User: The target is a bacterial CBS domain-containing protein.

Target sequence: MQVKGLTPDDFAINHPAGQLGKRLTLKVADLMHSGADNPTIAGGAVWMDIVKRISDGGLGAVNIVDDAGRLAGIITDGDLRRAIQRLDPSALASLRCDEIMTRNPTVAHPELLAYDALQLMEDRPSQISVLPVVDEDRVCVGLIRLHDIVRSGL

Starting minibinder: LTPEEFRRSFADALAREGRFDMPDRRWLRDAIALYERHIGDLPLAALIFKGSSLLFLYVGAVENPGASEEDVEELRRMADETAARIEEKAAQ

This is the structural model for those sequences.
């Protein structure tokens, strides 16, 4: 393991006032995946559609939405992995989103500070690494991951 | 899952992947041919479906910078175990 000393510029970048400024200004909306990048799927979609959507989306999760675009749940690739371990493979082909999704997941709002979203993910006995993002009408508007917040420098 | 339903599931997946010649995804093409040769062996066909699902998840996880190394390796391990079981059963 190699430990590098900090330069004057490194110290200025890591100054507490700069970090505090980010904690007070960066919002979920600034970091979330939205629009075409928000991976969504309908509750009636079946196993292979779910697998393909999570794989194509590249975010490790997919938001389950109803006909009005409101959030019904979330599925992660970990959930799919556990389903493969738990279920007979012959039963998987017809398995629907609404049969395996996490209902009532922890959510974020676009105006929530990114630092507060980070706290939501870390303040649990088991880690949550991804949150659906919903507006005041619970319409699904995006997805934010722990990775996205960490990359922002918080 | 009937053999015909299984074949359709893979055919749709392969049609989408067939536009991309990705080394890690050629297995899906081979999986359909393998499934068709063993259409009367439903346990083997089910293992092929499982392996294909795991491969899709693995490729997606490798392409995801946010995925933990631990999760990616677990998907790899599960896919390798399933492939070994397919090979053992197909060799009988």
């Amino acid at each position: 393991m190699q430990v590098k000393g900090l330069t004057p510029d490194d110290f200025a970048i890591n100054h507490p006032a700069g970090q505090l400024g980010k904690r007070l200004t960066l919002k979920v909306a600034d970091l979330m995946h939205s629009g075409a990048d928000n991976p969504t799927i309908a509750g009636g979609a079946v196993w292979m559609d779910i697998v393909k959507r999570i794989s194509d989306g590249g975010l490790g999760a997919v938001n389950i939405v109803d006909d009005a675009g409101r959030l019904a749940g979330i599925i992660t690739d970990g959930d799919l992995r556990r389903a493969i371990q738990r279920l007979d493979p012959s039963a998987l082909a017809s398995l629907r989103c609404d049969e395996i999704m996490t209902r009532n997941p922890t959510v974020a709002h676009p105006e929530l500070l990114a630092y507060d979203a980070l706290q939501l993910m870390e303040d649990r006995p088991s880690q949550i690494s991804v949150l659906p993002v919903v507006d005041e009408d619970r319409v699904c508007v995006g997805l934010i991951r722990l990775h996205d917040i960490v990359r922002s420098g918080l | 899952l009937t053999p015909e339903e299984f074949r359709r599931s893979f055919a749709d997946a392969l049609a989408r992947e067939g536009r991309f010649d990705m080394p890690d995804r050629r297995w899906l093409r081979d999986a359909i041919a393998l499934y068709e040769r063993h259409i009367g062996d439903l346990p083997l066909a089910a293992l092929i479906f499982k392996g294909s699902s795991l491969l899709f998840l693995y490729v997606g996880a490798v392409e995801n910078p946010g995925a933990s190394e631990e999760d990616v390796e677990e998907l790899r391990r599960m896919a390798d175990e399933t492939a070994a079981r397919i090979e053992e059963k197909a060799a009988q």

Reply: Every structure and binding outcome here is a computed prediction, and none is an experimental measurement.

User: What does A to H at binder position 79 do?

Reply: A79, in helix 4, has no lasting contact with the target. The mutant is a better predicted binder and becomes the parent sequence. H79 makes no lasting contact either, so the contacts do not explain the gain.

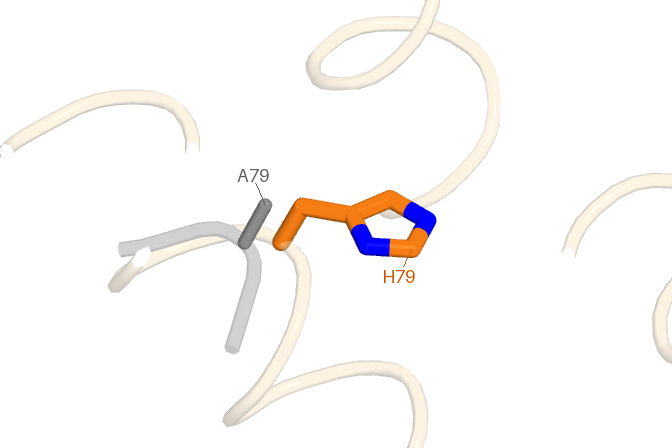
A to H at position 79, old side chain gray and new orange, with no target residue (blue in other close-ups) near enough to draw. These views use one predicted model apiece and draw its polar contacts as dashes; some don't hold up in repeat predictions, and the text doesn't count them.

User: And S to D at position 53?

Reply: S53, in helix 3, lies against the target's W47 and hydrogen-bonds to it. The swap brings a large predicted loss, with no reliable bound arrangement. Burying a negative charge beside tryptophan is probably costly.

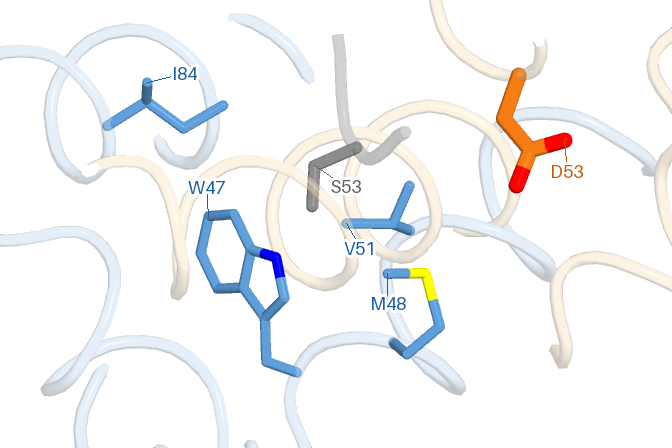
S to D at position 53, overlaid on the parent's pose beside target W47, M48, V51 and I84.

User: What about K to L at position 50?

Reply: K50, in helix 3, rests on the target's I84 and P89. This mutant is a far poorer predicted binder and cannot be placed with confidence. Although those neighbors are nonpolar, branched leucine may fit them less well than lysine's long, flexible chain.

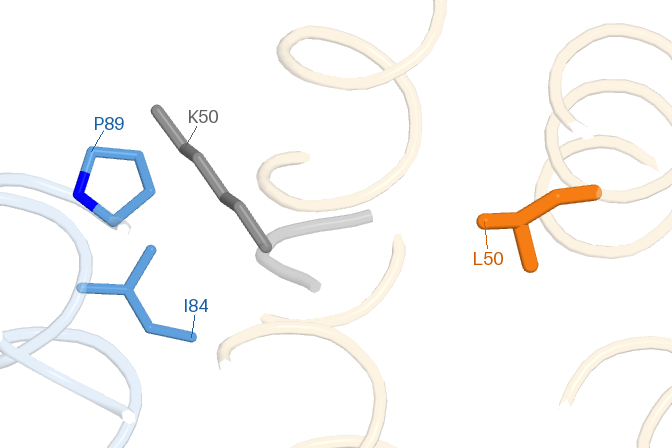
K to L at position 50, overlaid on the parent's pose near target I84 and P89.

User: How does N to H at position 64 fare?

Reply: The loop residue N64 touches the target's G58 and L59 and hydrogen-bonds to its R145. The predicted loss is large, and no convincing complex emerges. A bulkier ring may be unable to sit against the target loop while keeping that bond.

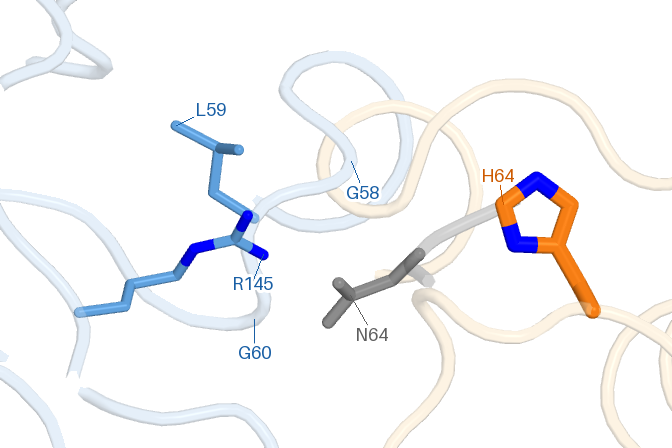
N to H at position 64, overlaid on the parent's pose with target G58, L59, G60 and R145.

User: What happens with K to G at position 50?

Reply: This removes the side chain lying against target I84 and P89. The result is a much poorer predicted binder with no dependable placement. Glycine likely sacrifices the packing and also loosens helix 3.

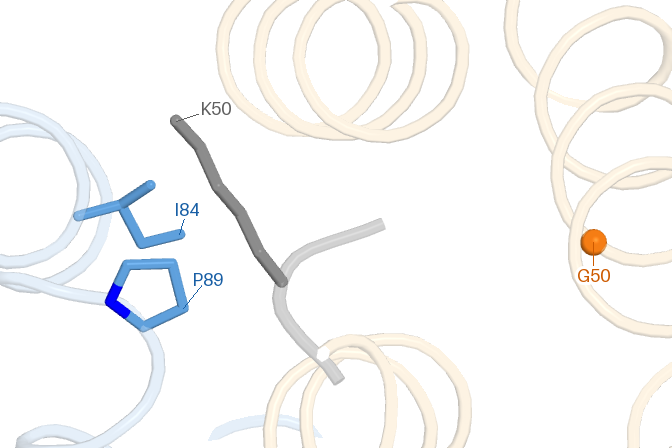
K to G at position 50, overlaid on the parent's pose beside target I84 and P89.

User: And G to D at position 66?

Reply: G66, in a loop, only grazes the target's R145 and H147. The swap gives a large predicted loss. D66 still just brushes them, while the binder shifts and its N64 loses target G58, L59 and R145. The loop may need glycine's backbone freedom to position N64.

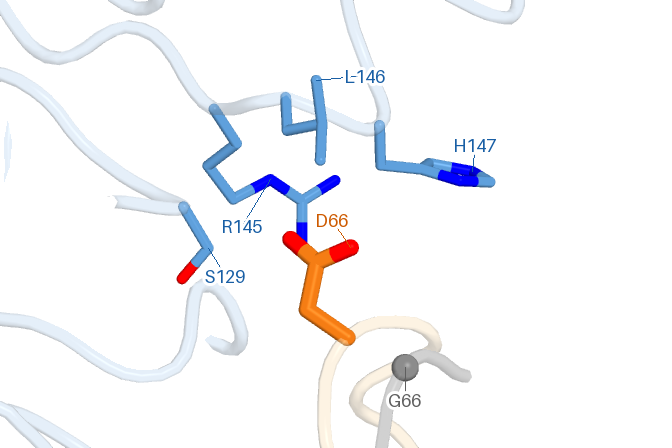
G to D at position 66, with the parent overlaid on the new pose near target S129, R145, L146 and H147.

User: What does D to Q at position 71 change?

Reply: D71, in helix 4, forms a salt bridge with the target's R81. The mutant is a poorer predicted binder. Q71 merely skims target D77, while binder E74 pairs with R81 and binder S9 gains a backbone hydrogen bond to target K52. These apparently do not make up for the original charge pair.

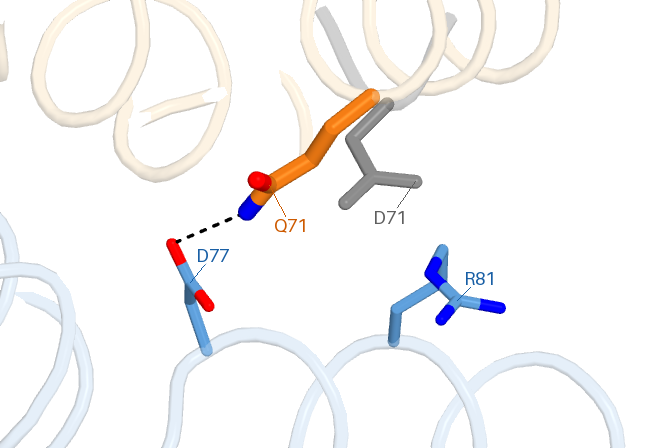
D to Q at position 71, with target D77 and R81.

User: How about F to R at position 49?

Reply: F49, in helix 3, nestles among the target's W47, M48, L92 and A93. A large predicted loss follows. R49 holds no stable contact, and the binder shifts, pulling its K50 off target I84 and its N64 off target G58 and L59. This nonpolar patch probably accommodates a charge poorly.

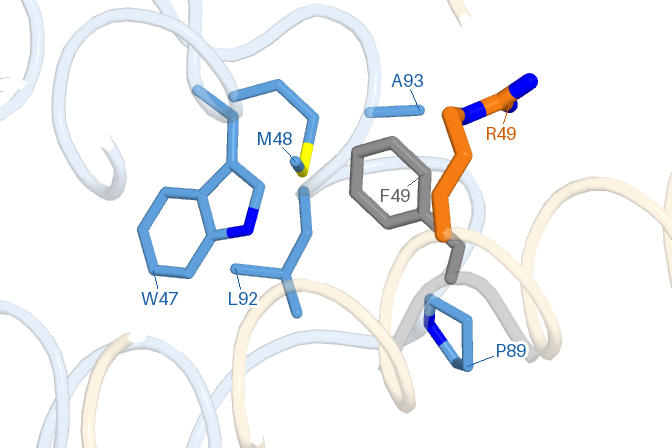
F to R at position 49, with target W47, M48, P89, L92 and A93.

User: And P to D at position 65?

Reply: The loop residue P65 makes only glancing contact with the target's H147. This swap is a predicted gain and joins H79 in the parent sequence. D65 forms salt bridges with target R145 and R151 and a backbone hydrogen bond to H147, while binder R19 settles against target S55. The carboxylate likely helps by complementing the two arginines.

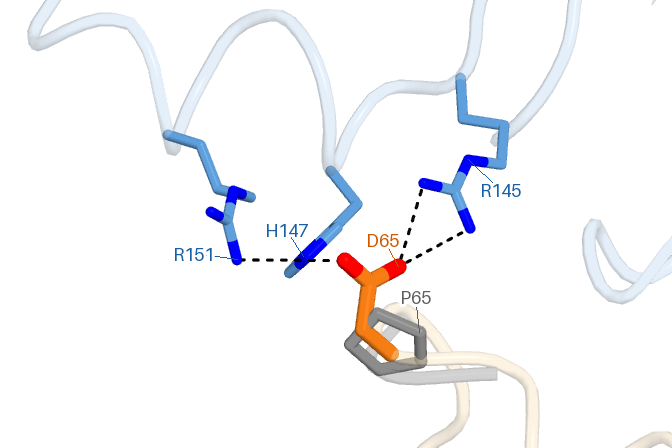
P to D at position 65, with target R145, H147 and R151.

User: What does K to L at position 50 do in this parent sequence?

Reply: K50 starts out against target I84 and P89, as before. The mutant is again a far poorer predicted binder, lacking a trustworthy pose. The added loop contacts seem unable to offset the loss of lysine's reach or charge.

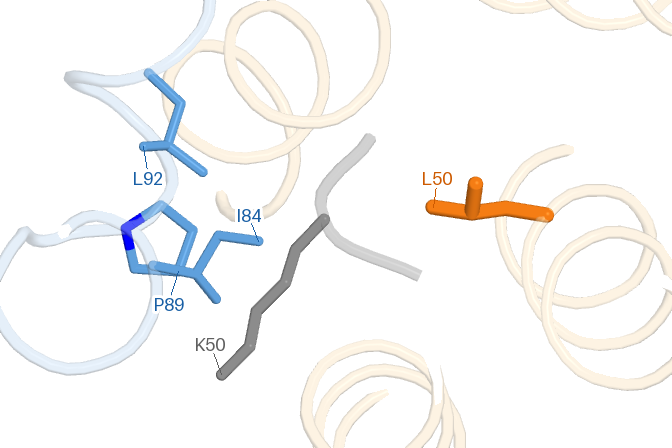
K to L at position 50, overlaid on the parent's pose with target I84, P89 and L92.

User: What about I to V at position 48?

Reply: I48, in helix 3, has no persistent target contact. Shortening it produces a predicted loss. V48 also stays off the target, but binder R19 loses its hydrogen bonds and packing with target S55. Isoleucine may support the internal packing that positions R19.

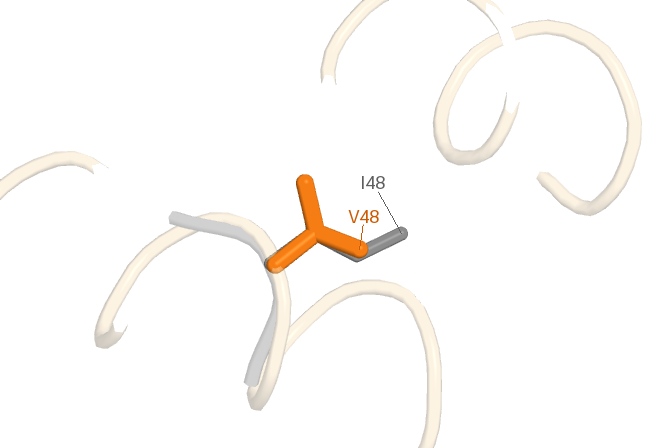
I to V at position 48, with no target residue near enough to show.

User: How does L to M at position 57 compare?

Reply: L57, in helix 3, sits against the target's V51 and L80. Predicted binding is essentially unchanged, so the parent sequence keeps leucine. M57 retains both partners and adds target W47 and I84, and binder K50 reaches target L92. However, target S55 loses its packing with binder R19 and its backbone hydrogen bond with binder F56, so the changes plausibly cancel.

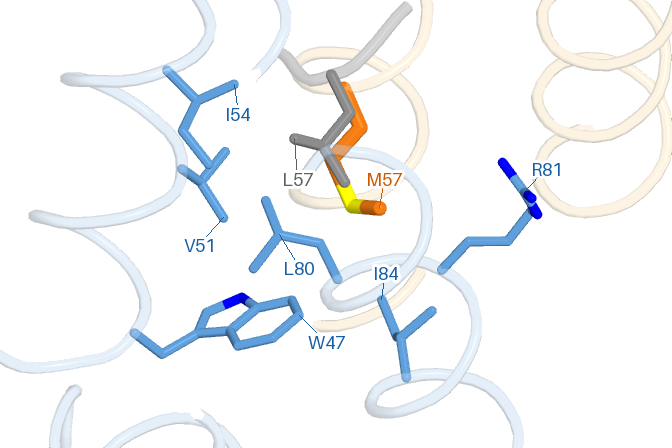
L to M at position 57, with target W47, V51, I54, L80, R81 and I84.

User: And D to H at position 65?

Reply: D65 pairs with the target's R145 and R151 and has a backbone hydrogen bond to its H147. Histidine makes this a poorer predicted binder. H65 simply leans on H147, and the missing salt bridges are the likely cost.

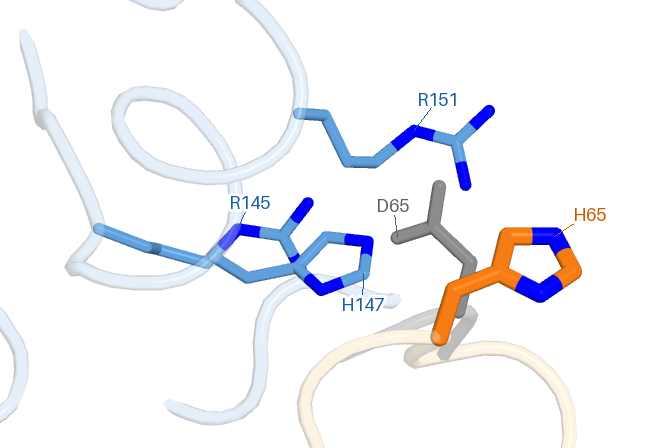
D to H at position 65, with target R145, H147 and R151.

User: What about D to S at position 65?

Reply: The same aspartate is replaced, the partner of target R145, H147 and R151. Here the predicted loss is large, and the binder's placement is uncertain. Serine's neutral hydroxyl probably cannot stand in for the charge, and it offers less packing surface than histidine or proline.

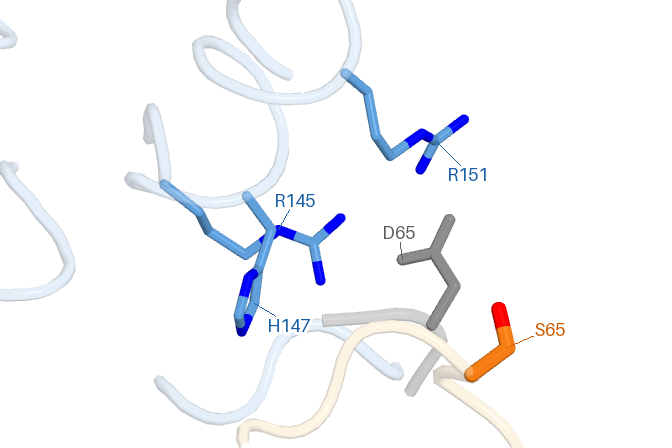
D to S at position 65, beside target R145, H147 and R151.

User: What comes of F to N at position 49?

Reply: The F49 ring contacts target W47, M48, L92 and A93. The mutant is a much poorer predicted binder, with no credible bound structure. Together with the arginine result, this suggests that the patch needs a large nonpolar partner.

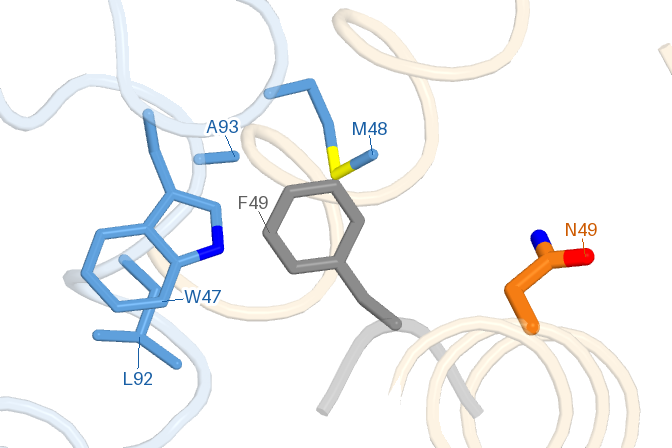
F to N at position 49, overlaid on the parent's pose among target W47, M48, L92 and A93.

User: And S to I at position 52?

Reply: S52, in helix 3, makes no sustained contact with the target. The swap yields a predicted gain and is kept. I52 presses against target M48, and binder G60 gains a backbone hydrogen bond to target S55. Isoleucine probably extends the hydrophobic face next to binder F49.

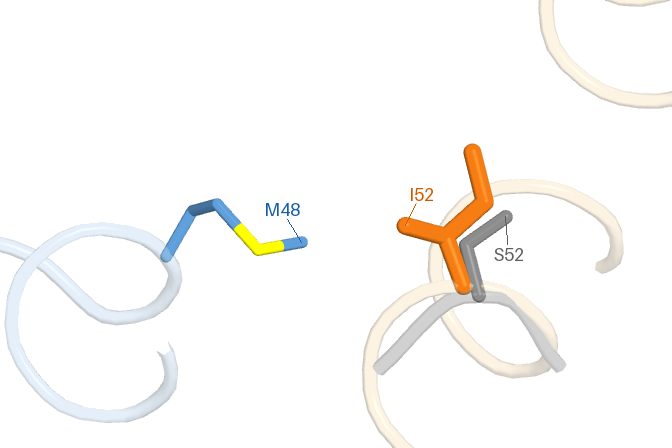
S to I at position 52, with target M48.

User: Which design is best overall?

Reply: The one combining A to H at position 79, P to D at position 65 and S to I at position 52. It is a far better predicted binder than the start, with a confidently modelled interface.

Its sequence: LTPEEFRRSFADALAREGRFDMPDRRWLRDAIALYERHIGDLPLAALIFKGISLLFLYVGAVENDGASEEDVEELRRMHDETAARIEEKAAQ

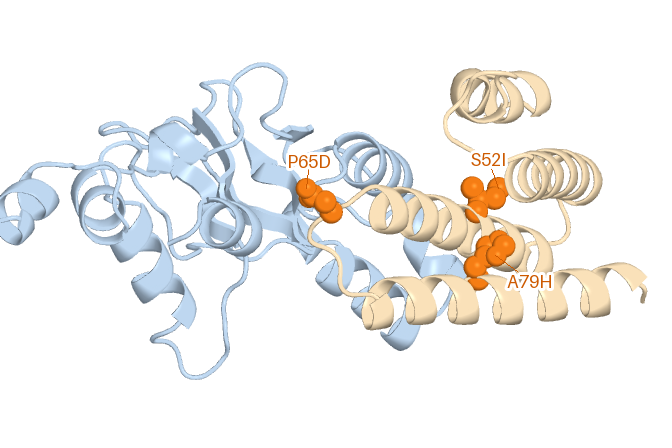
The whole final complex, target pale blue and binder pale orange, with the changed side chains I52, D65 and H79 as orange spheres.

User: What does this target want from a binder?

Reply: The predictions favor a largely nonpolar face on binder helix 3: an aromatic F49 against target W47, M48, L92 and A93, I52 on M48, L54 on I84, F56 over V51, K52 and S55, and leucine or methionine at 57 against V51 and L80. Within that face, they favor a small, neutral S53 bonding to target W47 and a long K50 across target I84 and P89.

Around it, they favor well-placed polar groups. Binder N64 and a negatively charged D65 engage target R145, and binder R19 meets target S55 and D56. In helix 4, L75 and M78 rest on target R81. Aspartate is preferred over glutamine at binder position 71, though its salt bridge is not among the final design's contacts. Binder I48 and H79 are favored without any steady target contact.

The predictions argue against polar or charged replacements for F49, aspartate at 53 or 66, leucine or glycine at 50, histidine at 64, and removing the negative charge at 65.